A glutamate sits among hydrophobic side chains and small serines on a helical face of LuxU, a phosphorelay protein from Vibrio vulnificus. This face is the target site for a 121-residue nanobody. All structures and binding effects described here are computed rather than measured.

Target sequence: MELLNQKKIASLTEEIGADNVPVLLEIFLSELESYLKVLCDATYSDKLVYLKDISHALKSSAASFGADALCHFAVEIDTRAKEGDALDETQDVVAMIDRLHQTQQAYLSWQANGF

Starting nanobody: EVQLVESGGGLVQPGGSLRLSCAASGFSPDGVNYIGWVRRAPGKGEELVAYILINLGITDYADSVKGRFTISADISKNTAYLQMNSLRVEDTAVYYCAKAEPGYDGVSFHWGQGTLVTVSS

The two are predicted to dock like this:
């Protein structure tokens, strides 16, 4: 599963225009950073509820931006949550933190090498 | 069809306040809705000032406006608001509302026409 789907990213540029992609990408990267800040905050008390909520939102946003690995993981978590399966703070939250970080770094590397 | 109508701009003295509104023709009630303001000052590039992810209530702000500006939304009115307090001369710009709905099949993205904010004594 790719971290970034280059074909999907190219399609986005054609779909919404080159001028609009940087604005929308800045919003998406800020979204990812917001999730990381909460999940990494040792004082936050409801991380599993938060994980469930962001996984539901990420199914759409990660798909739109070609973040396929993040999207796939978000679908897995959202499905488990809807089926009533237990989520594990030490395993599932850590896995989401890792996937969010990997995805964020992949976009930064992609921007540095040009579109 | 999505249309965005901004309002609330104008002339204000430093230290004053303005409230911008962005009325959209519809938010997806179960979808992901990003609403943000981008500003462009004369001779400068675009700056993302604030955004809200409506369904989760997640907000963020440019460092230049943190503590002075507050973004909010009323889903029932299909409207987002930017409360701008303690305005400074450097806040002078045209403010554009932007709305995005990412989805599996692509992204819907729309700009408003812009509203001018002038901060001058």
């Amino acid at each position: 599963m790719e971290l970034l789907n280059q074909k999907k990213i190219a399609s986005l540029t054609e779909e919404i225009g080159a001028d609009n992609v940087p604005v929308l990408l800045e919003i998406f990267l800020s979204e990812l950073e917001s999730y990381l800040k909460v999940l990494c905050d040792a004082t936050y008390s409801d991380k599993l509820v938060y994980l469930k909520d962001i996984s539901h939102a990420l199914k759409s946003s990660a798909a739109s931006f070609g973040a396929d690995a993040l999207c796939h993981f978000a679908v897995e978590i959202d499905t488990r949550a809807k089926e009533g399966d237990a989520l594990d703070e030490t395993q599932d939250v850590v896995a989401m933190i890792d996937r969010l970080h990997q995805t964020q770094q992949a976009y930064l590397s992609w921007q540095a090498n040009g579109f | 069809e999505v249309q965005l109508v901004e309002s609330g701009g104008g002339l204000v003295q430093p230290g004053g306040s303005l409230r911008l509104s962005c009325a959209a023709s519809g938010f997806s009630p179960d979808g992901v809705n990003y609403i943000g303001w981008v500003r462009r000052a004369p001779g400068k590039g675009e700056e993302l000032v604030a955004y809200i992810l409506i369904n989760l209530g997640i907000t963020d702000y440019a460092d230049s406006v943190k503590g002075r500006f507050t973004i909010s939304a009323d889903i029932s009115k299909n409207t987002a608001y930017l409360q701008m307090n303690s305005l400074r001369v450097e806040d002078t710009a045209v403010y554009y509302c932007a709305k995005a709905e990412p989805g599996y099949d692509g992204v819907s993205f729309h700009w408003g026409q812009g509203t001018l904010v002038t901060v001058s004594s």

Residues are numbered sequentially along each chain, not by an antibody scheme. The glutamate, target E31, meets the binder's CDR1 and CDR2 loops, while CDR3 lies across target L12, I16, L24 and S64. Each candidate mutates the current lead, meaning the best binder so far.

## Candidate 1: V107I

V107I produces predicted binding about equivalent to that of the starting design. In CDR3, valine rests against target L12, I16 and L24. Isoleucine trades I16 for target F65 and adds a backbone hydrogen bond to target E15, apparently redistributing contact without net benefit. The starting design remains the lead.

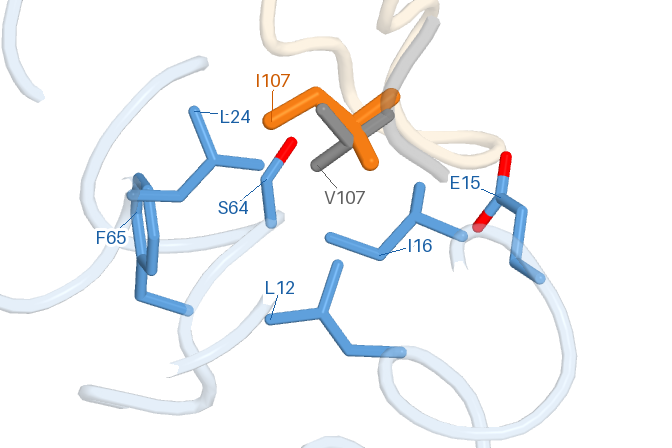
V107I, with the old side chain gray, the new one orange, and target L12, E15, I16, L24, S64 and F65 blue. In every panel, a dashed line is a polar contact in that particular model; some don't hold up in repeat predictions, and the text doesn't count them.

## Candidate 2: A100V+V107I

After A100V+V107I, the binder shows a probable loss in predicted affinity. In CDR3, V100 settles against target L24, which alanine only grazes, and I107 again reaches target F65. Binder L53, however, loses contact with target E31, which may offset those gains. The pair is set aside.

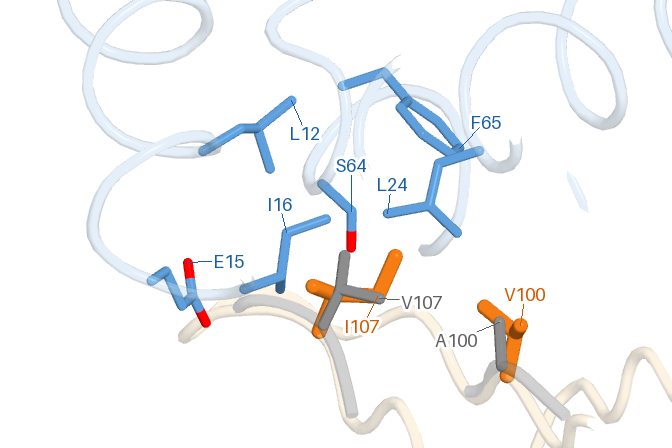
A100V+V107I near target L12, E15, I16, L24, S64 and F65.

## Candidate 3: G106K+V107R

With G106K+V107R in place, the binder is expected to hold the target far more loosely. Originally, the binder's G106 backbone hydrogen-bonds to target S64 and V107 occupies a hydrophobic patch. The mutant cannot be placed reliably, so its contacts are unknown. Two long, charged side chains plausibly suit this greasy surface poorly.

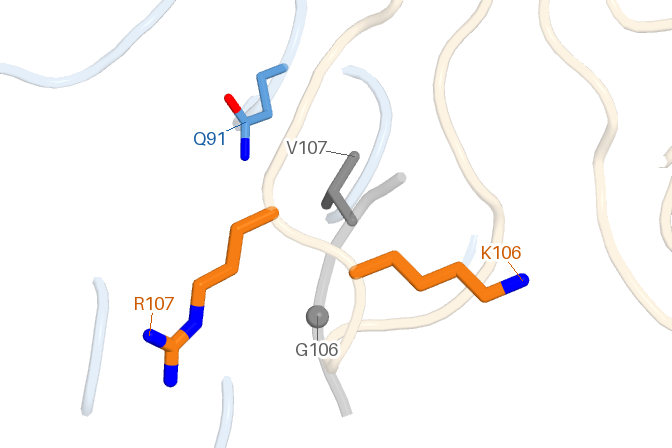
G106K+V107R, with the old binder overlaid on the new pose and target Q91 drawn.

## Candidate 4: G103N+F109E

The model suggests that G103N+F109E leaves affinity lower than before. Binder position 103 keeps its backbone hydrogen bond to target S64. Further along CDR3, the F109 ring covers target I16, N20 and L24, whereas glutamate retains only I16. Replacing that cover with a charge is a likely cost, though neither mutation is tested alone.

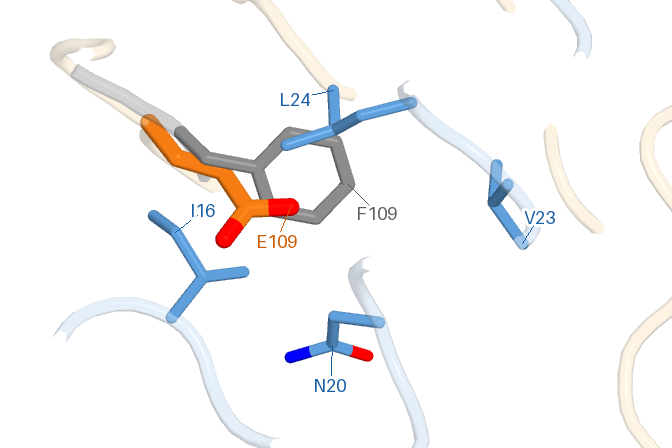
F109E beside target I16, N20, V23 and L24.

## Candidate 5: L56Y+G103L

Compared with the current lead, L56Y+G103L produces far looser predicted binding. In the lead, CDR2 residue L56 touches target Y35, D53 and I54, and the binder's G103 backbone bonds to target S64. Both replacements add bulk, but with no dependable pose for the mutant, crowding is only a guess.

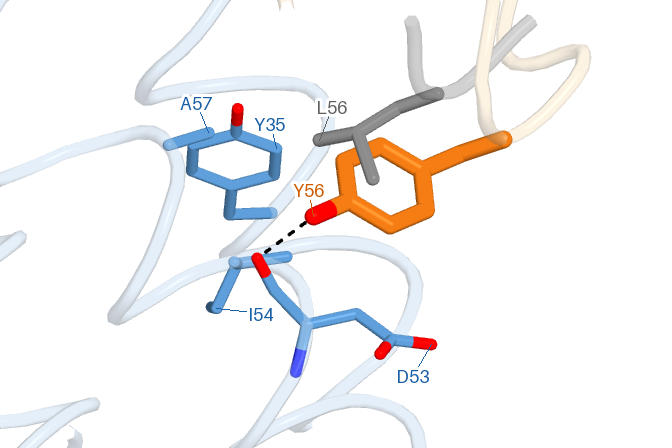
L56Y with target Y35, D53, I54 and A57.

## Candidate 6: I58V+P102S

After I58V+P102S, the binder shows a loss in computed affinity. CDR2 residue I58 leans on target Y35, and CDR3 residue P102 on target S61. Their smaller replacements merely brush the surface, suggesting that the pair gives up useful packing. The starting design is still the lead.

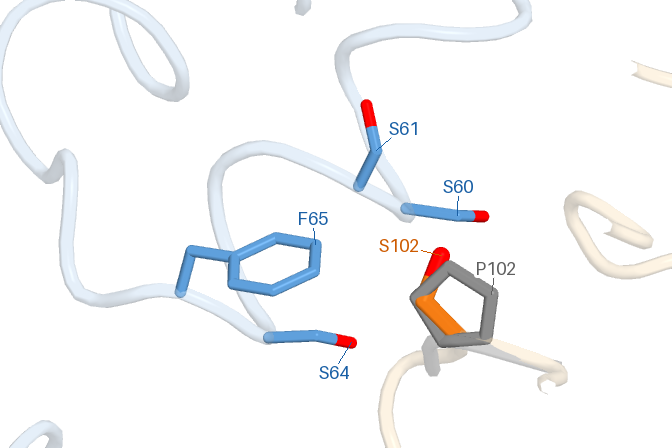
P102S facing target S60, S61, S64 and F65.

## Candidate 7: P102M+V107I

Once P102M+V107I is introduced, the binder is predicted to bind more tightly. Where proline contacts only target S61, the flexible methionine also reaches target L24, S64 and F65. Binder I107 lies against target L12, I16 and S64, while two backbone hydrogen bonds to S64 disappear.

Because V107I alone changes little, methionine is the likely source of the gain, possibly in cooperation with isoleucine. This candidate becomes the current lead.

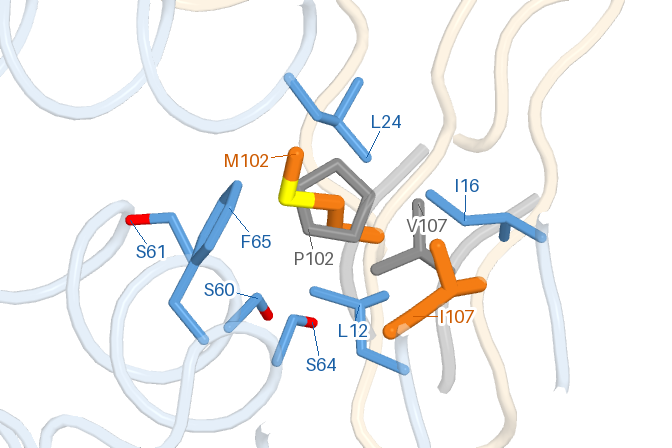
P102M+V107I among target L12, I16, L24, S60, S61, S64 and F65.

## Candidate 8: L53K+A100I

The model puts affinity lower with L53K+A100I. In CDR2, lysine keeps leucine's contact with target E31 and adds a salt bridge, while binder I100 gains packing against target L24. The cost of partly burying a charge, or of fitting a larger residue at 100, may outweigh these additions. A new salt bridge does not guarantee an improvement.

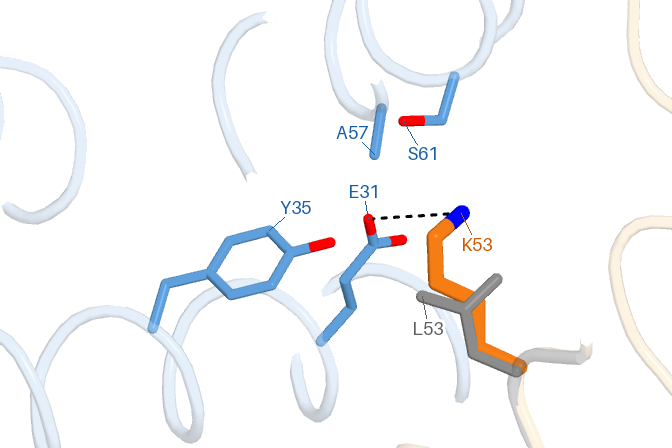
L53K near target E31, Y35, A57 and S61.

## Candidate 9: Y34I

Y34I produces far looser modelled binding than the current lead. This CDR1 tyrosine lies against target I27 and E31 and hydrogen-bonds to the glutamate. Isoleucine keeps only the I27 contact, and binder Y51 and D60 each lose a hydrogen bond too. This single mutation suggests that the position needs tyrosine's combination of reach and a polar tip.

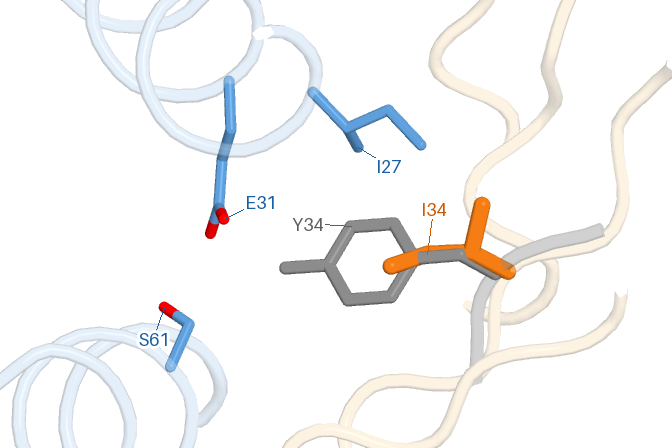
Y34I with target I27, E31 and S61.

## Candidate 10: M102W+F109I

After M102W+F109I, predicted affinity falls sharply. Tryptophan keeps methionine's contacts with target L24, S61 and F65, exchanging S64 for I27 and S60. Isoleucine at binder 109 gives up target I16 and V23, and other binder residues lose packing on target I27 and E31. A rigid ring may displace the binder, the smaller residue may cover too little, or both.

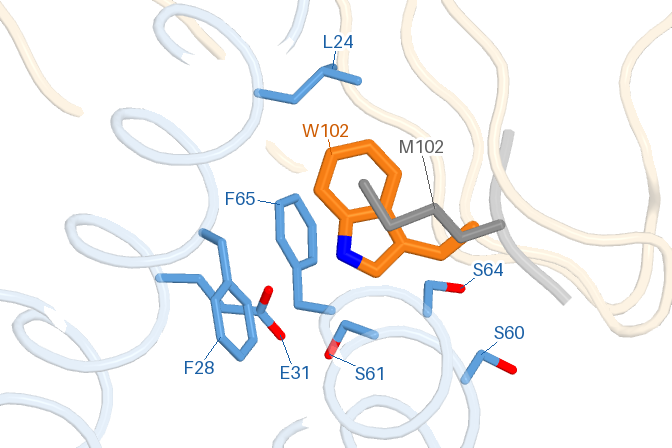
M102W among target L24, F28, E31, S60, S61, S64 and F65.

## Candidate 11: L53N

With L53N, the binder is expected to grip the target more tightly. Asparagine is close to leucine in size and still touches target E31, but its amide also donates a hydrogen bond to it. Nearby, binder Y51 shifts its hydrogen bond from that glutamate's backbone to its side chain. Neutral donors appear to suit the carboxylate, and L53N joins the current lead.

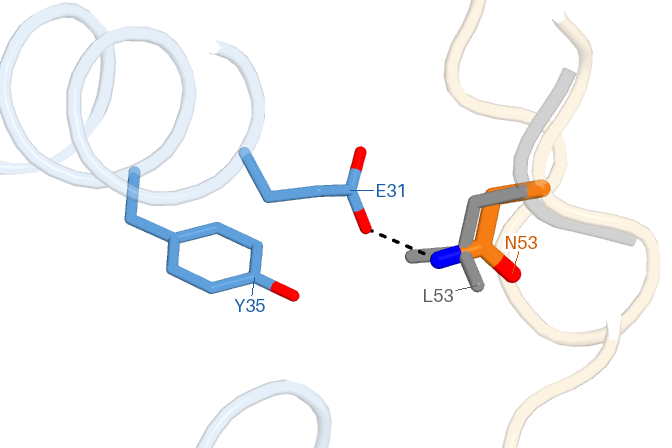
L53N beside target E31 and Y35.

## Candidate 12: L56Y

The model suggests that L56Y alone leaves affinity much lower. Leucine now touches target Y35 and A57. Tyrosine stays on A57 and bonds to its backbone, but abandons Y35, while binder Y51 loses its hold on the target E31 side chain. The larger ring seems to unsettle the surrounding CDR2 contacts.

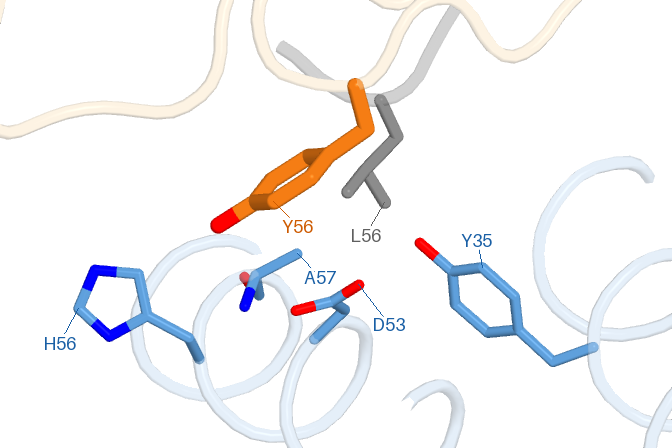
L56Y near target Y35, D53, H56 and A57.

## Candidate 13: G31L+Y104V

Against the current lead, G31L+Y104V gives looser computed binding. In CDR1, glycine skims target S60, and leucine finds no lasting partner. In CDR3, valine loses tyrosine's contact with target A63 and only grazes target K59 and S60. Either the lost packing or the loss of glycine's backbone freedom could contribute.

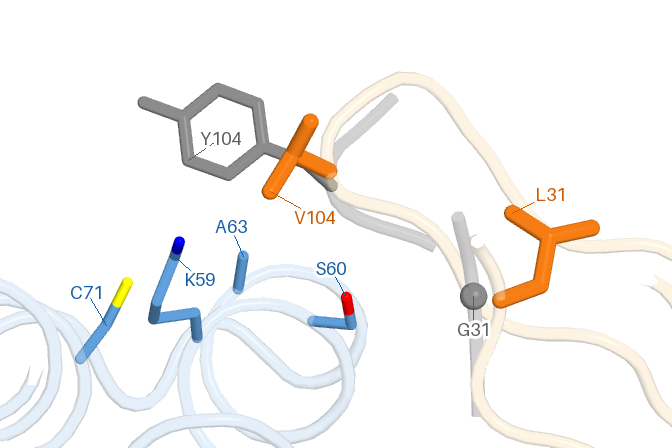
G31L+Y104V with target K59, S60, A63 and C71.

## Candidate 14: N53I

After N53I, the binder shows a large loss in predicted affinity. Isoleucine still touches target E31 but has no side-chain donor to offer it, and binder Y51 also loses its bond to the carboxylate. Together with L53N, this points to a preference for a compact polar residue over a similarly sized hydrophobic one.

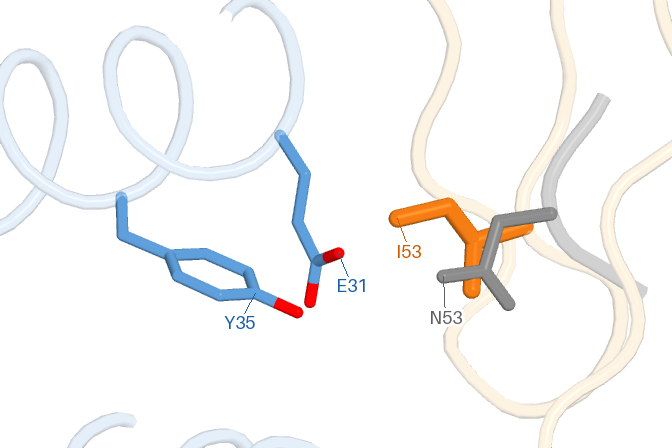
N53I beside target E31 and Y35.

## Candidate 15: I54L+A100V

Once I54L+A100V is made, the binder is predicted to bind more tightly. Binder position 54, in CDR2, has no stable target contact with either side chain. Binder V100 closes on target L24, which alanine scarcely reaches.

That packing may help, but A100V also appears in the probably weaker second candidate. The surrounding residues or an indirect effect of I54L may make the difference; the contacts do not settle it. Both mutations enter the current lead.

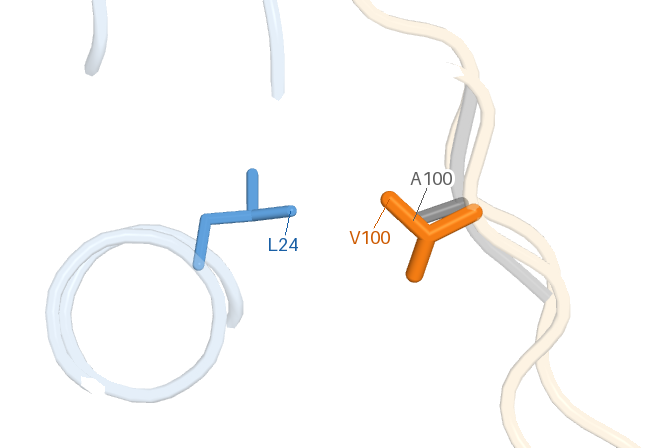
A100V next to target L24.

## Candidate 16: M102P+I107V

The model suggests that M102P+I107V, which restores two starting residues, leaves affinity far lower. Methionine now spans target I27, F28, S61 and F65, while proline reaches only S61. Valine keeps target L24 but exchanges I16, S64 and F65 for L12 and a backbone bond to E15. Both positions thus let go of target F65, supporting the value of this hydrophobic packing.

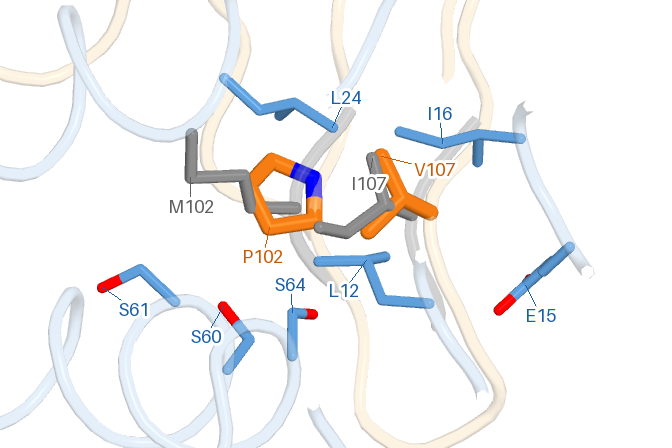
M102P+I107V among target L12, E15, I16, L24, S60, S61 and S64.

## Candidate 17: D30S+M102P

D30S+M102P produces far looser predicted binding than the current lead. Binder position 30, in CDR1, loses its backbone hydrogen bond to target S60, and proline holds none of methionine's contacts. The result fits an important role for binder M102, although the share due to D30S cannot be separated. The lead is unchanged.

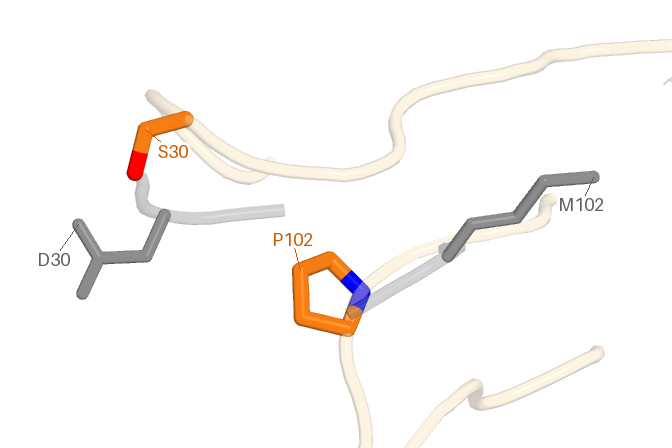
D30S+M102P, with the old binder overlaid on the new pose and no target residue close enough to draw.

## The resulting design

Candidate 15 is the best overall. It carries L53N+I54L+A100V+P102M+V107I and is predicted to bind far better than the starting nanobody, with a confidently modelled interface.

Final sequence: EVQLVESGGGLVQPGGSLRLSCAASGFSPDGVNYIGWVRRAPGKGEELVAYINLNLGITDYADSVKGRFTISADISKNTAYLQMNSLRVEDTAVYYCAKVEMGYDGISFHWGQGTLVTVSS

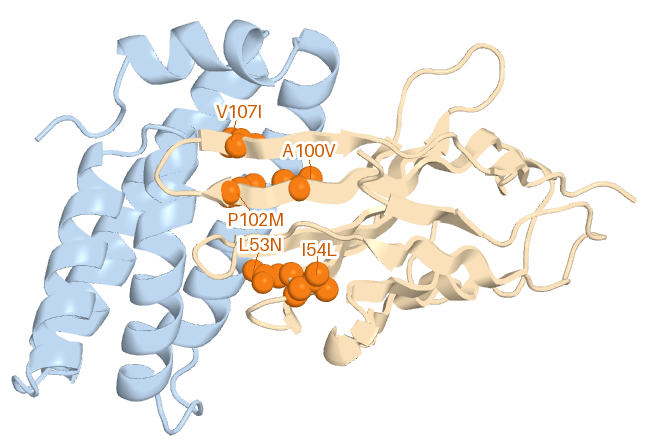
The final complex, with the target pale blue, the binder pale orange and the side chains that differ from the start as orange spheres.

## What LuxU wants from a binder

Around target E31, the predictions favor neutral hydrogen-bond donors: binder Y34, Y51 and N53. Single mutations give direct support for tyrosine at 34 and asparagine at 53, where isoleucine is very costly in both cases. At nearby binder position 56, leucine against target Y35 is strongly preferred to tyrosine.

Over target I16, L24, I27, F28 and F65, the predictions favor a hydrophobic CDR3. A long, flexible methionine at binder 102 appears central, accompanied by F109 and a branched residue at 107, where valine and isoleucine perform alike in the starting design. Binder V100 and L54 are supported only as a pair.

The predictions disfavor candidates that put charges at binder 106, 107 or 109, replace G103, shrink I58, Y104 or F109, or place proline, serine or tryptophan at 102, although these warnings all come from paired mutations. An added hydrogen bond or salt bridge is not enough in itself. The favored designs surround the glutamate with neutral donors while keeping the neighboring hydrophobic surface closely covered.